# Reading a nanobody interface through its mutations

The target is a B box-type domain-containing protein from Thermoprotei.

Target sequence: MPIKLKGLCEVCRERPATRRCELCGRRVCDLDWRGSRCTLCELASCELCGEALSVGYCAVCGRLVCEECSVEVGVARVCKECAARAMHS

Starting nanobody, numbered sequentially along the chain: QVQLQESGGGLVQAGGSLRLTCALSERISSDAKIGWFRQPPGKEREFVASLIELLRELHYTDSVKGRFTISRDNAENTLYLQMNSLKTEDTAVYYCAALVRDSPGPNRVFQYWGQGTQVTVSS

All structures and effects on binding described here come from computation, not from experiment.

## 1. R108Y

The binder's R108, in CDR3, packs against target E47, forming a salt bridge and a backbone hydrogen bond with it. Tyrosine leaves predicted binding about the same, so the starting sequence remains the working design. Y108 keeps the packing and backbone bond, while binder R101 picks up a salt bridge to E47, which may offset the lost charge.

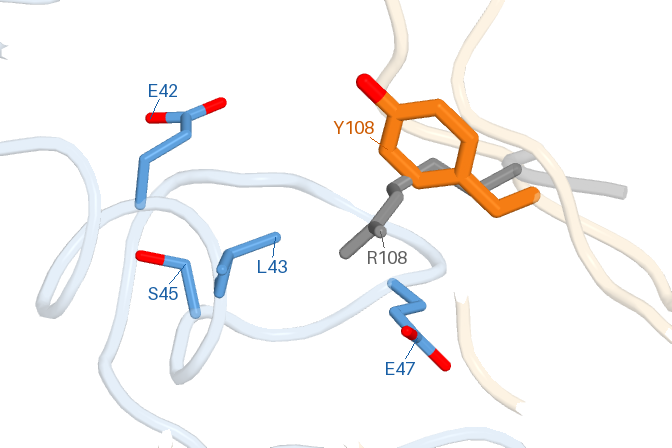
R108Y near target E42, L43, S45 and E47, with the old side chain gray, the new one orange and target residues blue. These views use one predicted model apiece and draw its polar contacts as dashes; some don't hold up in repeat predictions, and the text doesn't count them.

## 2. N107V

Next door, binder N107 hydrogen-bonds backbone to backbone with target E47 and L48. Valine is predicted to diminish binding and is dropped. The variant has no reliable docked structure; perhaps a β-branched side chain disfavors the loop shape those bonds require.

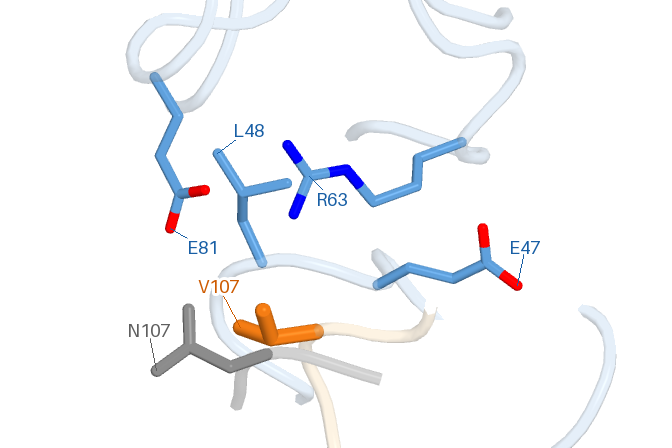
N107V beside target E47, L48, R63 and E81.

## 3. L54P

In CDR2, binder L54 rests on L40 in a target helix. Proline underperforms in silico, so leucine stays. The complex cannot be modelled with confidence, but proline has less hydrophobic reach and restricts the backbone, and either could hurt.

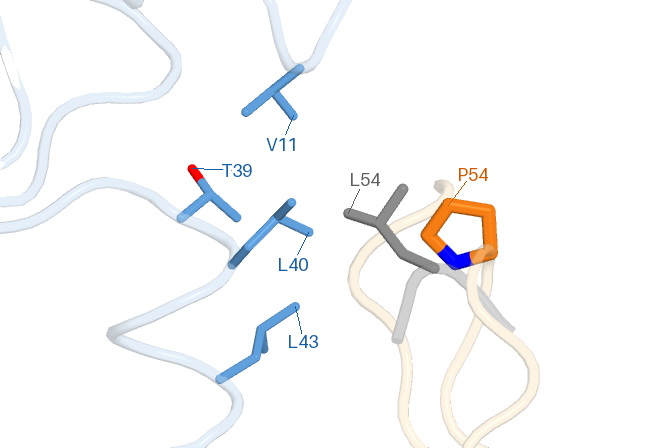
L54P laid onto the earlier design's pose, with target V11, T39, L40 and L43.

## 4. L54V

Valine now replaces the same leucine facing target L40. The result is a predicted loss, and the mutation is discarded. Again the placement is uncertain. Since valine is hydrophobic but shorter, both substitutions suggest that this position needs leucine's reach.

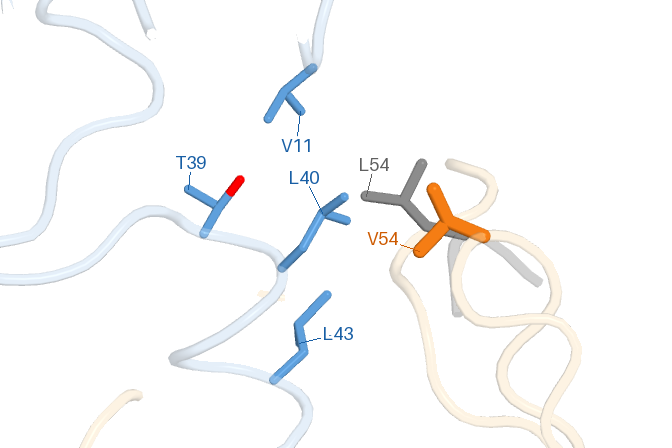
L54V near target V11, T39, L40 and L43.

## 5. K33E

The binder's K33, in CDR1, forms a salt bridge with target E47 and a hydrogen bond to the backbone of target G62. Reversing its charge is predicted to diminish binding, and lysine is retained. No dependable arrangement emerges, plausibly because glutamate would repel E47 and cannot donate a hydrogen bond to G62.

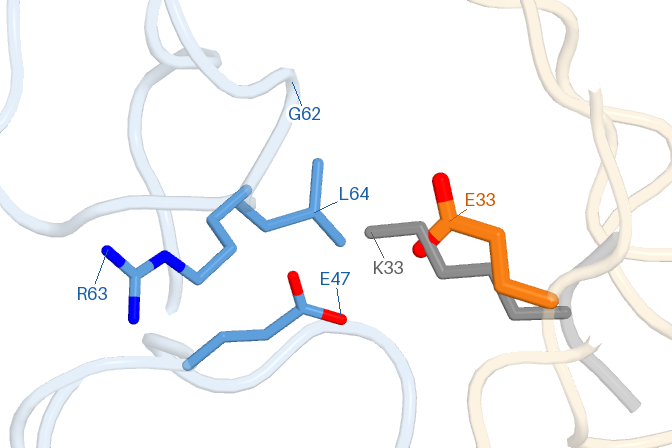
K33E laid onto the earlier design's pose, with target E47, G62, R63 and L64.

## 6. D102Y

Binder D102, in CDR3, lies against target L43. With tyrosine, predicted binding is essentially unchanged, and the working design stands. The ring only grazes target R34, suggesting that it finds little useful surface and that the aspartate's contact is dispensable.

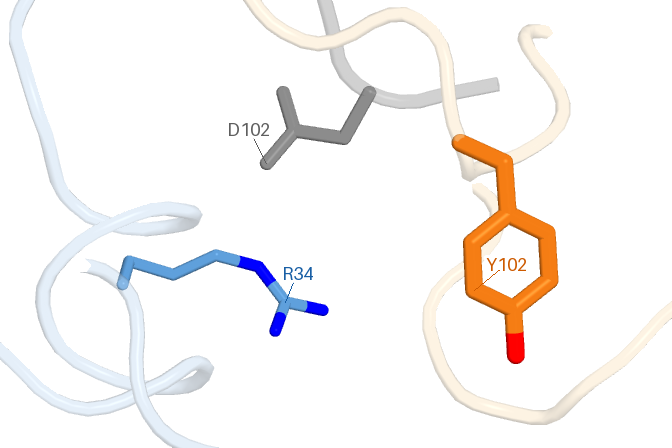
D102Y near target R34, with the old binder laid onto the new pose.

## 7. N107S

Serine, small and polar, replaces the binder asparagine whose backbone pairs with target E47 and L48. It underperforms in silico and is set aside. The docking is unresolved, as with valine, so branching cannot be the whole explanation. Asparagine itself may support the local loop conformation.

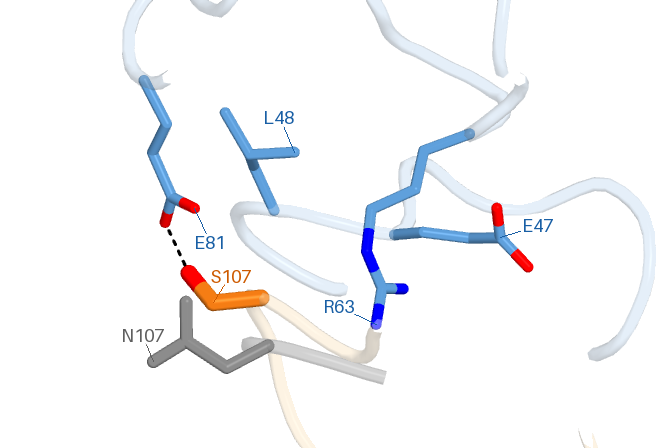
N107S beside target E47, L48, R63 and E81.

## 8. H59W

The binder's H59, in CDR2, packs on Y57 and L64 in the target's strands. Tryptophan is predicted to boost binding and enters the working design. It keeps both partners and extends to target G56, so the larger ring probably covers this hydrophobic surface better. Binder F47 also gains contact with target A59, while the backbone bonds from binder N107 to target L48 and binder R108 to target E47 disappear.

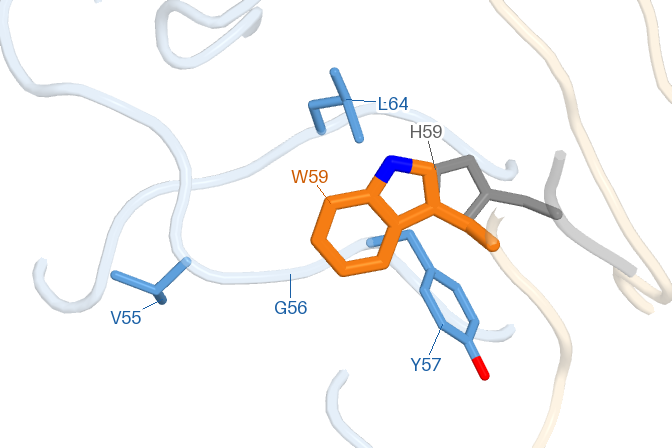
H59W with target V55, G56, Y57 and L64.

## 9. R108A

In the working design, binder R108 still packs on target E47 and pairs with its charge. Trimming it to alanine brings a predicted loss, so arginine stays. The variant cannot be placed reliably. Because tyrosine was tolerated earlier, side-chain bulk may matter more here than charge.

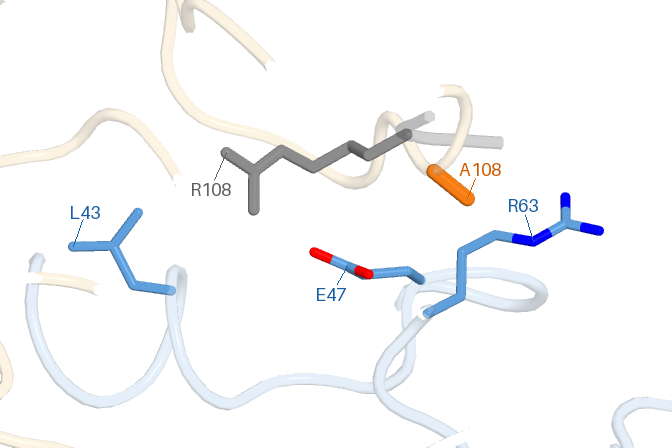
R108A near target L43, E47 and R63.

## 10. S50Q

Binder S50, in CDR2, has no consistent contact with the target. Glutamine outperforms it in silico and is carried forward alongside W59. The longer side chain packs on target G62 and hydrogen-bonds to its backbone, although binder F47 loses its contacts with target A59. Glycine leaves the backbone accessible, which likely suits an amide long enough to reach it.

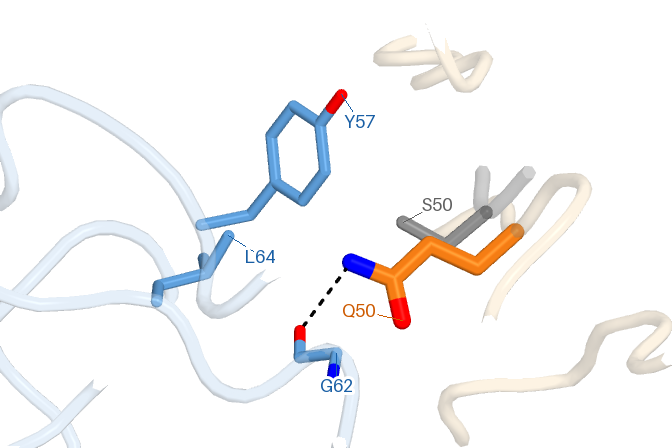
S50Q with target Y57, G62 and L64.

## 11. W59F

The binder's W59 now sits against target Y57 and L64. Phenylalanine is predicted to diminish binding and is not adopted. It retains only the L64 contact, and binder Q50 stops packing on target G62. A smaller ring seems to fill this region less well.

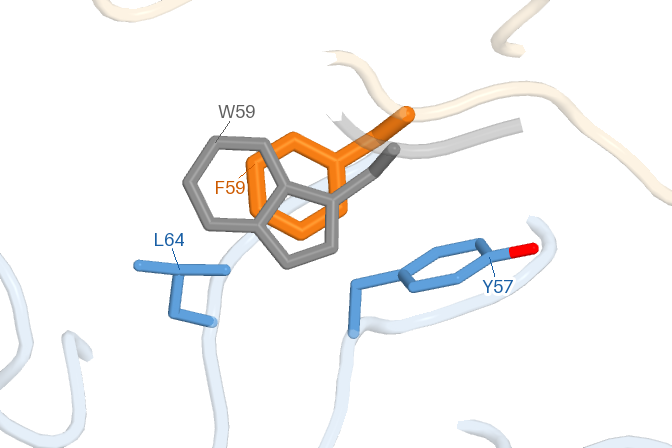
W59F beside target Y57 and L64.

## 12. D31W

In CDR1, binder D31 packs against target L43. Tryptophan causes a large predicted loss, and aspartate is kept. There is no trustworthy structure to explain why. A hydrophobic ring might seem a good partner for leucine, but there may be too little room.

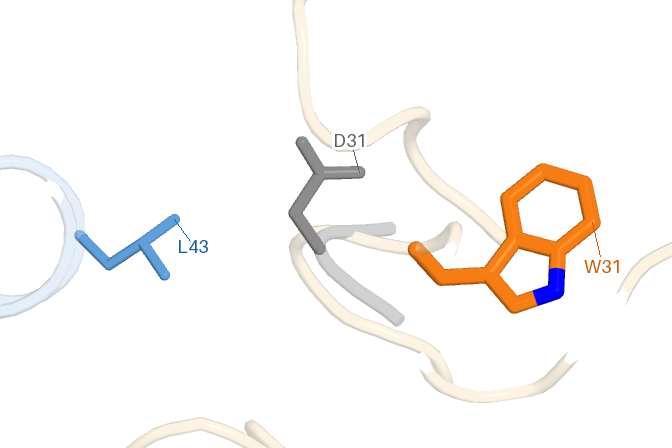
D31W near target L43.

## 13. P104Q

Binder P104 lies in CDR3 without steadily touching the target. Glutamine delivers a large predicted gain and joins W59 and Q50 in the working design.

Q104 makes no lasting contact either; the changes are in its neighbors. Binder R101 loses an unfavorable approach to target R34, packs on target L43 and forms a salt bridge with target E47, as binder R108 gives up its own. Binder P106 gains packing on target C49. Removing proline's constraint may let the loop settle into a better fit.

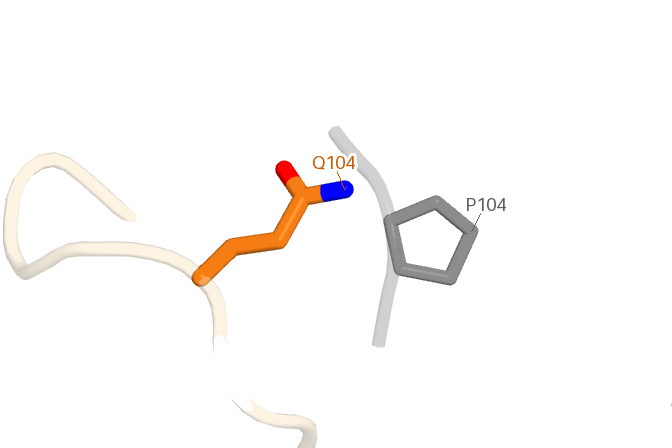
P104Q, with the old binder laid onto the new pose and no target residue close enough to draw.

## 14. L55D

The binder's L55, in CDR2, nestles against L40, L43 and A44 on the target helix. Aspartate underperforms badly in silico and is rejected. No convincing complex is found, consistent with the cost of stripping water from a charge and pressing it against a nonpolar patch.

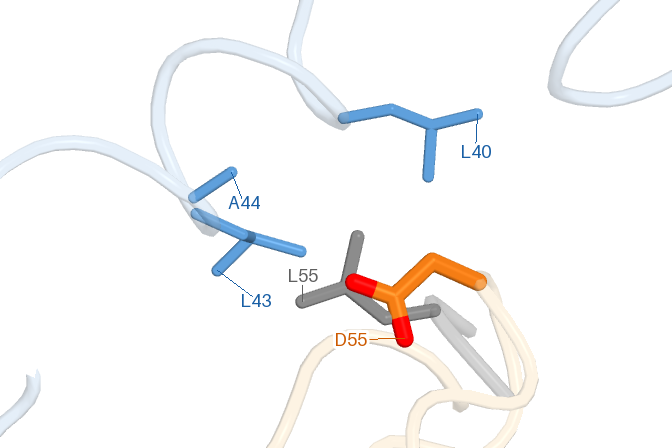
L55D with target L40, L43 and A44.

## 15. I52Y

Binder I52, also in CDR2, only brushes target L43 and L64. Tyrosine is predicted to diminish binding sharply, so isoleucine remains.

Y52 packs on both leucines and hydrogen-bonds to target E47. However, binder R101 loses its salt bridge to E47 and again approaches the positively charged target R34, while binder F47 loses a backbone bond to target V60. The new local contacts apparently cost more valuable ones elsewhere.

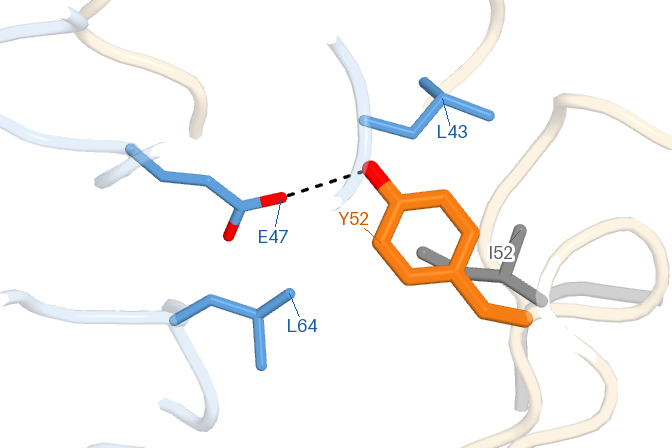
I52Y among target L43, E47 and L64.

## 16. W59F

Phenylalanine again replaces the binder tryptophan covering target Y57 and L64, now with Q104 present. The predicted loss is large, and W59 stays. This time F59 touches both partners, so losing Y57 cannot explain both results. What recurs is the loss of binder Q50's packing on target G62, hinting that tryptophan also helps seat that glutamine.

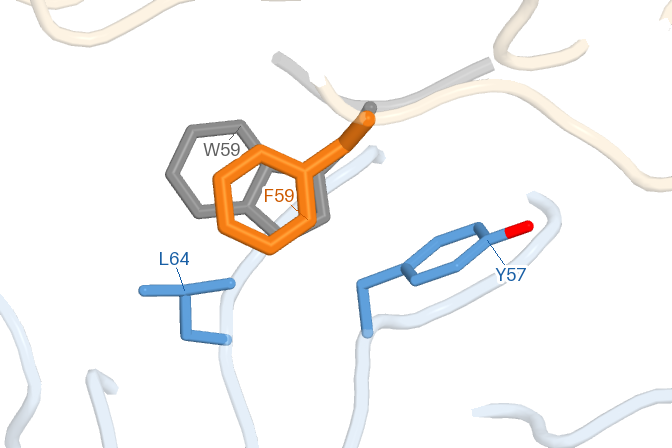
W59F in the Q104 background, beside target Y57 and L64.

## 17. Q50S

This mutation returns binder Q50, which packs on and hydrogen-bonds to target G62, to the original serine. The variant falls far behind in silico, and glutamine is retained. Serine makes no steady contact, supporting the inference that reaching G62 underlies glutamine's benefit.

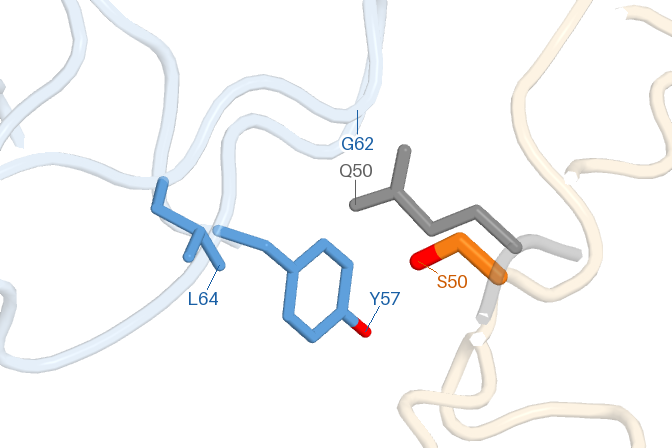
Q50S with target Y57, G62 and L64.

## The final design

The best design is H59W+S50Q+P104Q. It far outperforms the starting nanobody in silico, and its interface is predicted with confidence.

Final sequence: QVQLQESGGGLVQAGGSLRLTCALSERISSDAKIGWFRQPPGKEREFVAQLIELLRELWYTDSVKGRFTISRDNAENTLYLQMNSLKTEDTAVYYCAALVRDSQGPNRVFQYWGQGTQVTVSS

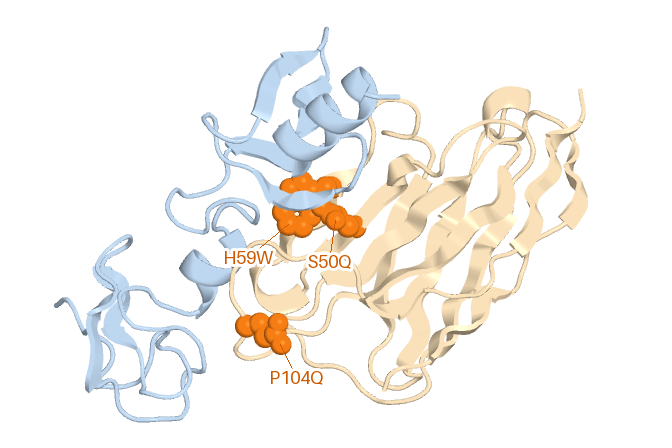
The final complex, with the target pale blue, the binder pale orange and side chains that differ from the start as orange spheres.

## What this target wants from a binder

On the target's helical patch of L40, L43 and A44, the predictions favor leucines at binder positions 54 and 55. On the strand surface, they favor a large aromatic, binder W59, over target Y57 and L64, and a long hydrogen-bonding side chain, binder Q50, at target G62. Binder framework residues F37, F47 and Y60 add contacts around this region.

Target E47 is the polar anchor, met by positive charges from binder K33 and R101 and by the backbones of binder N107 and R108. Within CDR3, the predictions favor asparagine at 107, a sizeable side chain at 108 and glutamine over proline at 104, even though that position makes no steady contact.

They disfavor negative charge at binder positions 33 and 55, smaller side chains at 50, 54 and 59, and bulky rings at 31 and 52. A mutation that adds contacts is best judged by what happens across the whole interface.